The target is thioredoxin from Sporolactobacillus: MKAIESVEEFQKVISGPKTVIIKFETTWCPDCKRLNMYVDDIVKDFKFEWFSADRDKFPDLGKDYQVLGIPSLLAFKNGKKTAHLRADDQSPEEIRDYLKTIDA

The starting binder is a nanobody (VHH), numbered sequentially along its chain: EVQLVESGGGLVQAGGSLGLSCSASGLTVSTAIMGWYRQAPGKQREFVARILPTGGTYYADTVKGRFTISRDNAKNTVYLQMNSLKPEDTAVYYCSSTDILGNPYWGQGTLVTVSS

Co-folded model of the target and the binder:
Amino acid sequence: MKAIESVEEFQKVISGPKTVIIKFETTWCPDCKRLNMYVDDIVKDFKFEWFSADRDKFPDLGKDYQVLGIPSLLAFKNGKKTAHLRADDQSPEEIRDYLKTIDA
Amino acid sequence: EVQLVESGGGLVQAGGSLGLSCSASGLTVSTAIMGWYRQAPGKQREFVARILPTGGTYYADTVKGRFTISRDNAKNTVYLQMNSLKPEDTAVYYCSSTDILGNPYWGQGTLVTVSS
Repeated sequence: MKAIESVEEFQKVISGPKTVIIKFETTWCPDCKRLNMYVDDIVKDFKFEWFSADRDKFPDLGKDYQVLGIPSLLAFKNGKKTAHLRADDQSPEEIRDYLKTIDA
Repeated sequence: EVQLVESGGGLVQAGGSLGLSCSASGLTVSTAIMGWYRQAPGKQREFVARILPTGGTYYADTVKGRFTISRDNAKNTVYLQMNSLKPEDTAVYYCSSTDILGNPYWGQGTLVTVSS
């Protein structure tokens, strides 16, 4: 999964017409490490583009999009947030089920 | 304004059953993530069950096989059927909702007491 390296890159990737999933995380977060154990298998099952964003590196992005918990999965299309899941206590099956509600 | 109103709490003997209801207004239960959480005295609130817009249901390990979450879209109501109740199930039970943009809503809770 490609990591966001600048705010300018973030704005570019969320502005497209196809849905992008941004996984907000930090390097120290135990729930983030748990999600990362299986997230690559989930990514393969969906037609979204996926990026990660470090909330500590980009605190203004976390604030702007109300990322109060980590990990969180935020969907964007045409520059707008279209879905927001706190992914800190869900099983892989539940996360897959939630992603089915997001338009590709 | 979103309101979630729980009902059905009470006193029940261990091994018994109890059904909880959550009437929703200001949102449509079929398009939200609906769920139940519980909080025992002196403990953190813990997840019990969720039902997703797809109809998929998910449970905490401590309640699997004993509790069933369901919904009636026509009544805009979510249910929690609790069977084989144990004293450790004693808690205030909260109905919860999360819209697709991640905004949380909570009911005021209903007390369930399971006596031995």

All structures here are computed, and so is every verdict on whether a substitution helps, harms or preserves binding; nothing is measured.

Round 1. Does T54I reduce the binder's affinity for the target?

Prediction: Yes, it reduces it sharply. In the starting design, T54 in CDR2 rests against the target's helical residue D97 and hydrogen bonds to it. Isoleucine is also branched but has no hydroxyl, and the variant yields no reliable bound structure. Losing the hydrogen bond may be what hurts in this sequence.

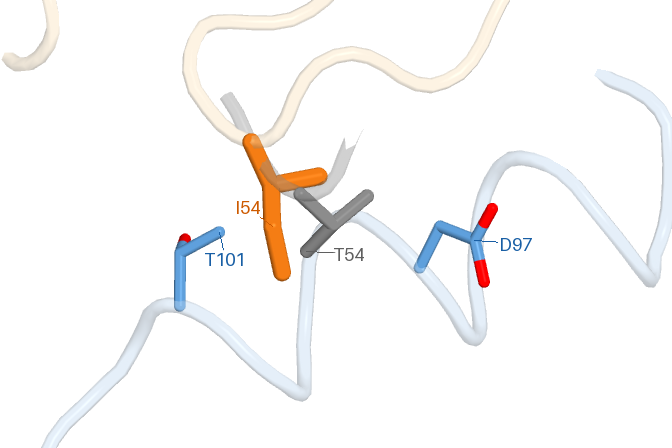
T54I near target D97 and T101, with the old side chain in gray, the new one in orange and target residues in blue. The close-ups each come from a single predicted structure, whose polar contacts are dashed; the description keeps to bonds found in a majority of the models.

Round 2. Predict the consequence of L101Q for target engagement.

Prediction: Probably much weaker engagement. The binder's L101, in CDR3, lies against K81 and T82 on a target strand. With glutamine there, the model cannot place the binder with confidence. Leucine can cover the nonpolar parts of lysine and threonine, a job for which a polar amide is presumably less suited.

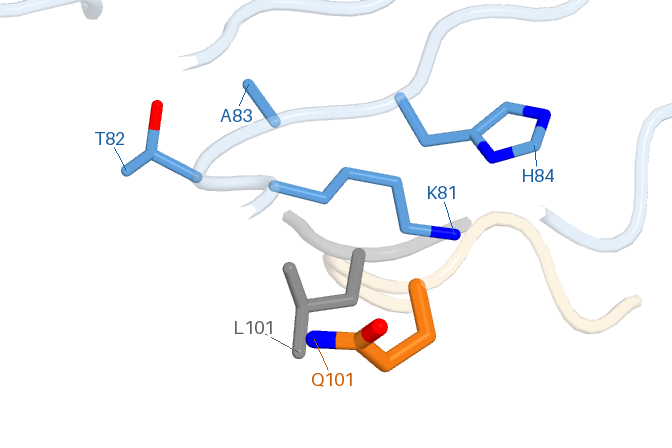
L101Q beside target K81, T82, A83 and H84.

Round 3. Which better describes the G102Y variant: a stronger binder than the parent sequence, or a weaker one?

Prediction: A weaker one. G102 in CDR3 only grazes the target's H84, whereas tyrosine packs against both H84 and R86. The added contact does not explain the decline. One possibility is that the loop needs the backbone freedom of glycine.

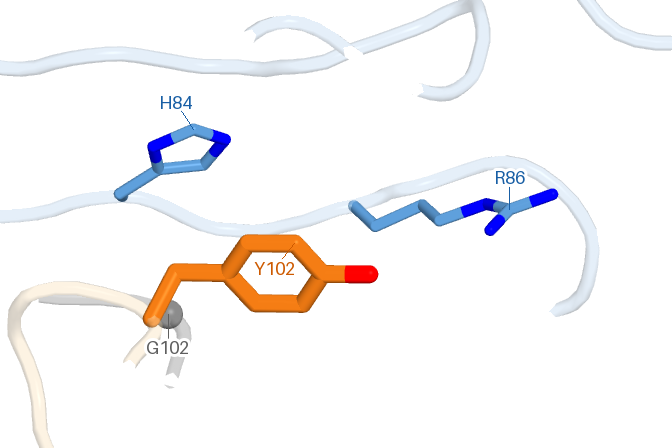
G102Y with target H84 and R86.

Round 4. Quick sanity check on L101D: gain, loss, or wash?

Prediction: A large loss. Aspartate replaces the leucine that leans on target K81 and T82, and no trustworthy complex emerges. A negative charge might seem a good partner for K81, but aspartate is short and costly to strip of water. As with glutamine, the missing hydrocarbon surface is a likely cause.

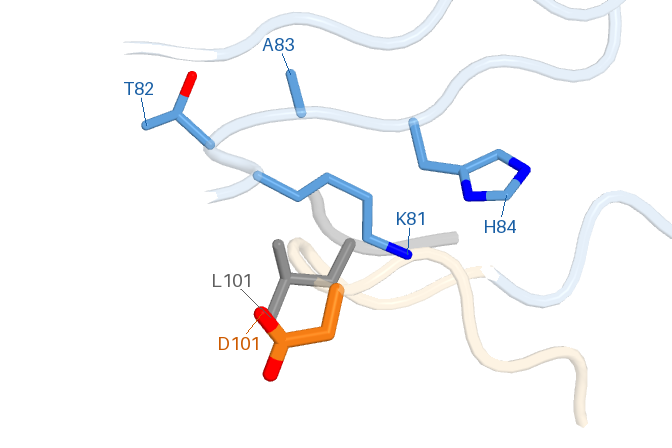
L101D alongside the target stretch from K81 to H84.

Round 5. Does P104E weaken or strengthen the association of the binder with the target?

Prediction: It strengthens it greatly. P104 in CDR3 has no lasting contact with the target, while glutamate forms a salt bridge with the target's R86. The binder's L101 also gains a backbone hydrogen bond to target K81. Charge pairing may help, and removing the rigid proline may let the loop settle along the strand. P104E is carried forward into the parent sequence.

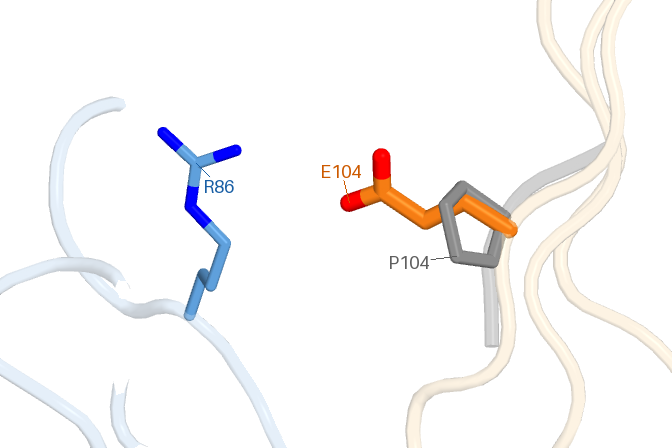
P104E and target R86.

Round 6. May I ask whether L52I is bad news for binding?

Prediction: Yes, very bad news. L52 in CDR2 sits against E94, D97 and Y98 on the target helix. Its isomer isoleucine leaves the binding mode uncertain. Since the two are similar in size and hydrophobicity, shape is the likely issue: branching next to the backbone may fit this spot poorly.

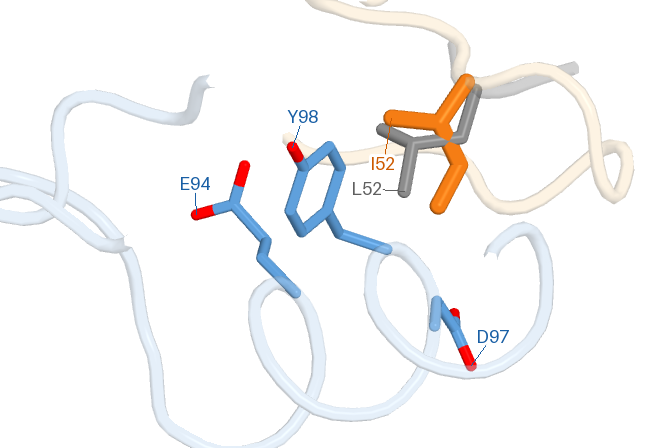
L52I facing target E94, D97 and Y98.

Round 7. Does Y58F lower the binder's affinity for the target?

Prediction: Yes, it lowers it a great deal. Y58 in CDR2 lies across target E93, E94 and D97 and hydrogen bonds to D97. Phenylalanine keeps the packing against all three but loses the hydrogen bond. Because only the hydroxyl is removed, this is good evidence that the group matters on this acidic surface.

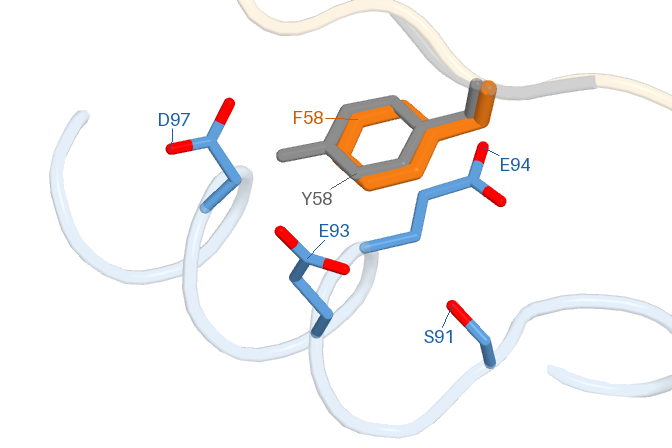
Y58F with target S91, E93, E94 and D97.

Round 8. What do you expect Y58Q to do to target engagement?

Prediction: Engagement is probably far weaker. Glutamine can donate a hydrogen bond, but it lacks the broad ring that tyrosine lays over target E93, E94 and D97. The variant has no well-defined position on the target. Together with Y58F, this suggests that the site needs both the ring and its polar tip.

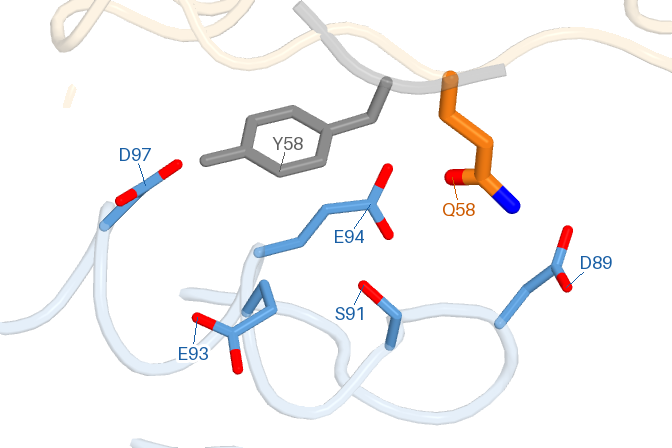
Y58Q near target D89, S91, E93, E94 and D97.

Round 9. Is the G56N variant a stronger binder than the parent sequence, or a weaker one?

Prediction: A weaker one. G56 in CDR2 hardly reaches the target's D97, while asparagine packs against it and adds a hydrogen bond. The contacts alone would suggest the opposite result. A side chain here may strain the loop or crowd an aspartate already engaged by the binder's T54 and Y58.

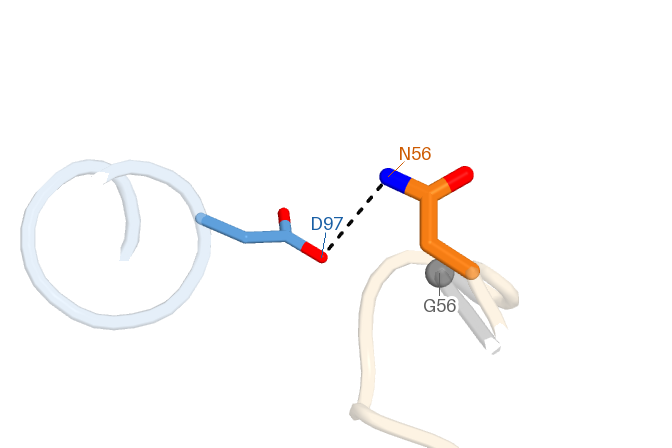
G56N next to target D97.

Round 10. A quick check on L52F: gain, loss, or wash?

Prediction: A gain. Phenylalanine touches the same target residues as leucine: E94, D97 and Y98. Nearby, the binder's R50 gains a hydrogen bond to the backbone of target D89, and its Y58 gains one to the backbone of target E93. Meanwhile, target Y98 loses its packing with the binder's I33 in CDR1 and a backbone hydrogen bond from the binder's I100.

The larger, flat ring may cover the helix better and seat its neighbours more favorably. L52F joins P104E in the parent sequence.

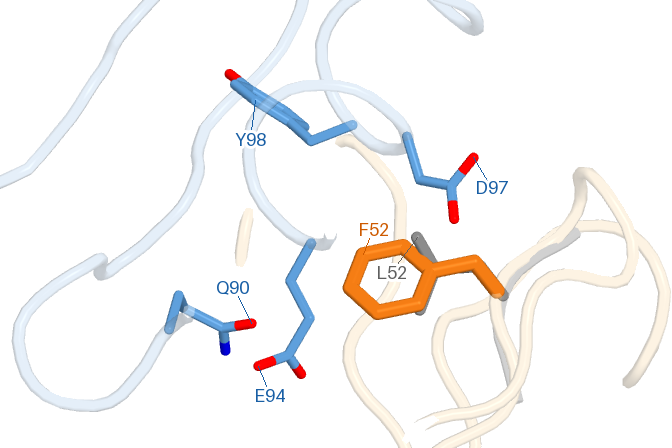
L52F among target Q90, E94, D97 and Y98.

Round 11. Does L101Y weaken or strengthen the binder's association with the target?

Prediction: It weakens it severely. In the parent sequence, the binder's L101 packs against target K81 and T82 and makes a backbone hydrogen bond to K81. Tyrosine gives no dependable model of the complex. With glutamine and aspartate also faring badly, the position appears to favor a moderately sized aliphatic side chain over a polar or bulky one.

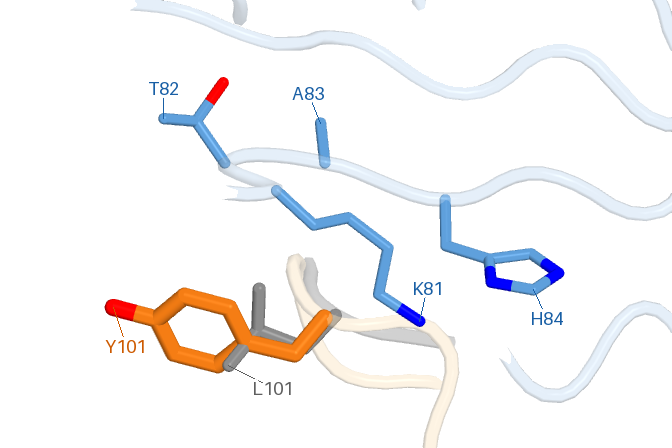
L101Y by target K81, T82, A83 and H84.

Round 12. Would T54I be bad news for binding in the parent sequence that carries L52F/P104E?

Prediction: No, neither good nor bad. The binder's T54 now packs against target D97 and K100 and still hydrogen bonds to D97. Isoleucine keeps both packing contacts and gives up the bond, with about the same overall result, so threonine stays.

The same substitution is very damaging in round 1. The improved interface may have enough support elsewhere to spare this bond, although the comparison cannot say whether L52F, P104E or both provide it.

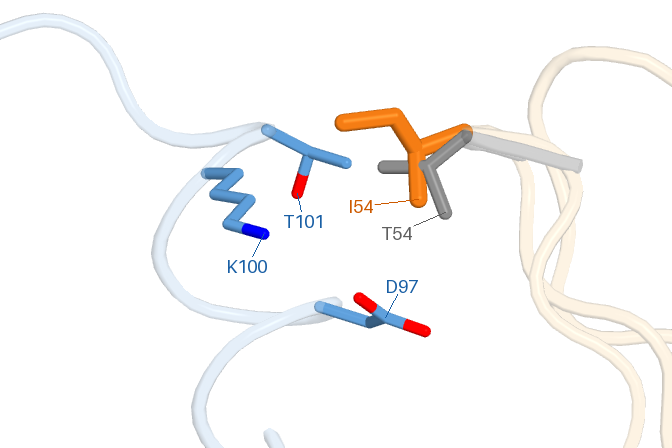
T54I with target D97, K100 and T101.

Round 13. Does F52M reduce the binder's affinity for the target?

Prediction: Yes, by a wide margin. Methionine retains contact with target D97 and Y98 but loses phenylalanine's contact with E94. The binder's R50 also loses its hydrogen bond to the backbone of target D89. The salt bridge from binder E104 to target R86, not a steady feature of the current parent, reappears without making up the difference. A flexible, unbranched chain probably fills this site less well than the ring.

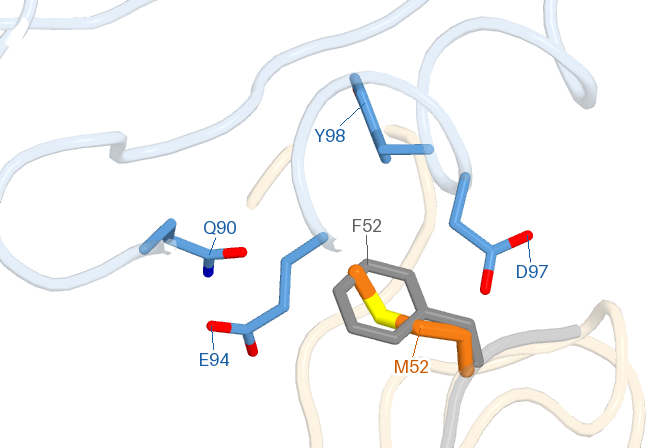
F52M amid target Q90, E94, D97 and Y98.

Round 14. Predict how Y58S affects target engagement.

Prediction: Probably much weaker engagement. The binder's Y58 packs against target E93, E94 and D97, with hydrogen bonds to D97 and the backbone of E93. With serine, the binder's placement becomes unreliable. Serine keeps a hydroxyl, but it is likely too short to reach the same partners and offers little surface for packing.

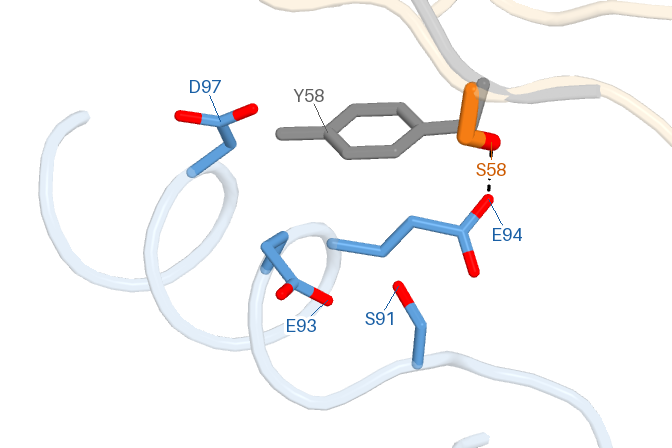
Y58S near target S91, E93, E94 and D97.

Round 15. Compared with the parent sequence, is the R50H variant a stronger binder or a weaker one?

Prediction: A far weaker one. R50 in CDR2 forms salt bridges with D89 in a target loop and E94 in the helix, and it hydrogen bonds to the backbone of D89. The histidine variant produces no convincing bound arrangement. Shorter and mostly uncharged at neutral pH, histidine is unlikely to span the two carboxylates as arginine does.

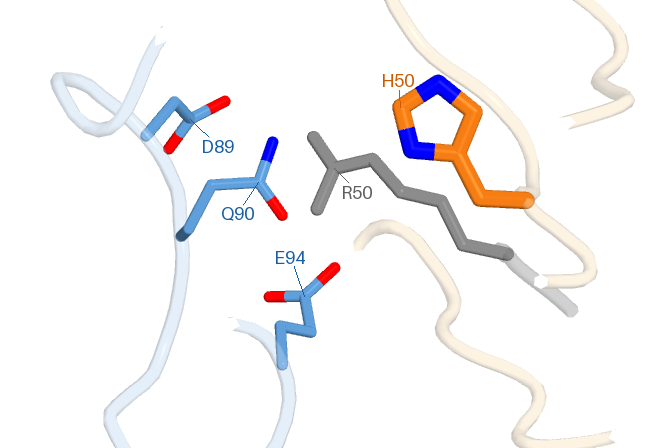
R50H with target D89, Q90 and E94.

Round 16. Sanity check on I100F: gain, loss, or wash?

Prediction: A heavy loss. The binder's I100, in CDR3, packs against target A83 and shares a backbone-to-backbone hydrogen bond with target H84. Phenylalanine preserves that bond but loses the A83 contact. The ring probably cannot tuck in where isoleucine does, and backbone pairing alone seems insufficient.

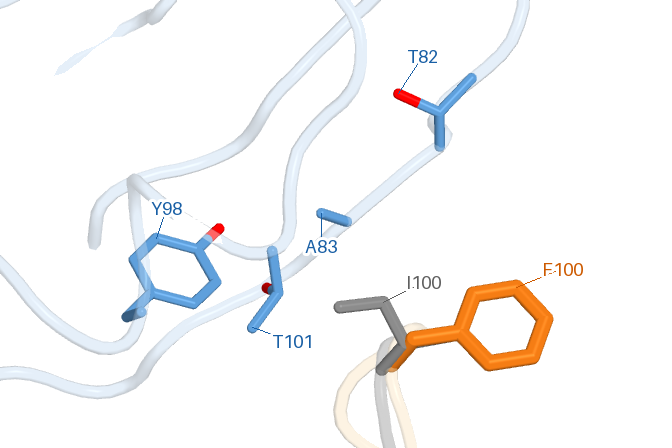
I100F near target T82, A83, Y98 and T101.

The best design overall is L52F/P104E, predicted to bind much better than the starting nanobody, with a confidently modelled interface.

Its sequence is: EVQLVESGGGLVQAGGSLGLSCSASGLTVSTAIMGWYRQAPGKQREFVARIFPTGGTYYADTVKGRFTISRDNAKNTVYLQMNSLKPEDTAVYYCSSTDILGNEYWGQGTLVTVSS

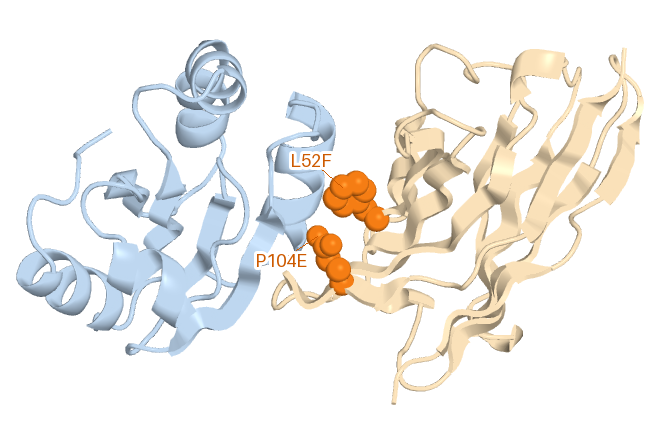
The whole final complex, with the target in pale blue, the binder in pale orange and the substituted side chains F52 and E104 as orange spheres.

The predictions favor a binder that holds the target's acidic helix and adjoining loop with CDR2 and its K81 to H84 strand with CDR3. In CDR2, they favor arginine at 50 to pair with target D89 and E94, phenylalanine at 52 against target E94, D97 and Y98, and tyrosine at 58 to supply both a ring and a hydroxyl. The binder's P53 rests on target T101 but is not varied here. Position 54 accepts threonine or isoleucine in the improved design, though the starting one does not tolerate isoleucine.

In CDR3, the predictions favor isoleucine at 100 and leucine at 101, aliphatic side chains that pack on the strand while the backbone hydrogen bonds to it. Glutamate is preferred to proline at 104. Its salt bridge to target R86 is not a steady contact in the best design, so the benefit may partly reflect loop shape.

The changes to avoid in the binder are histidine at 50, isoleucine or methionine at 52, loss of either the ring or the hydroxyl at 58, aromatic bulk at 100 or 101, and polar side chains at 101. The glycines at 56 and 102 also look best left alone, since the replacements tried add contacts yet lower predicted binding.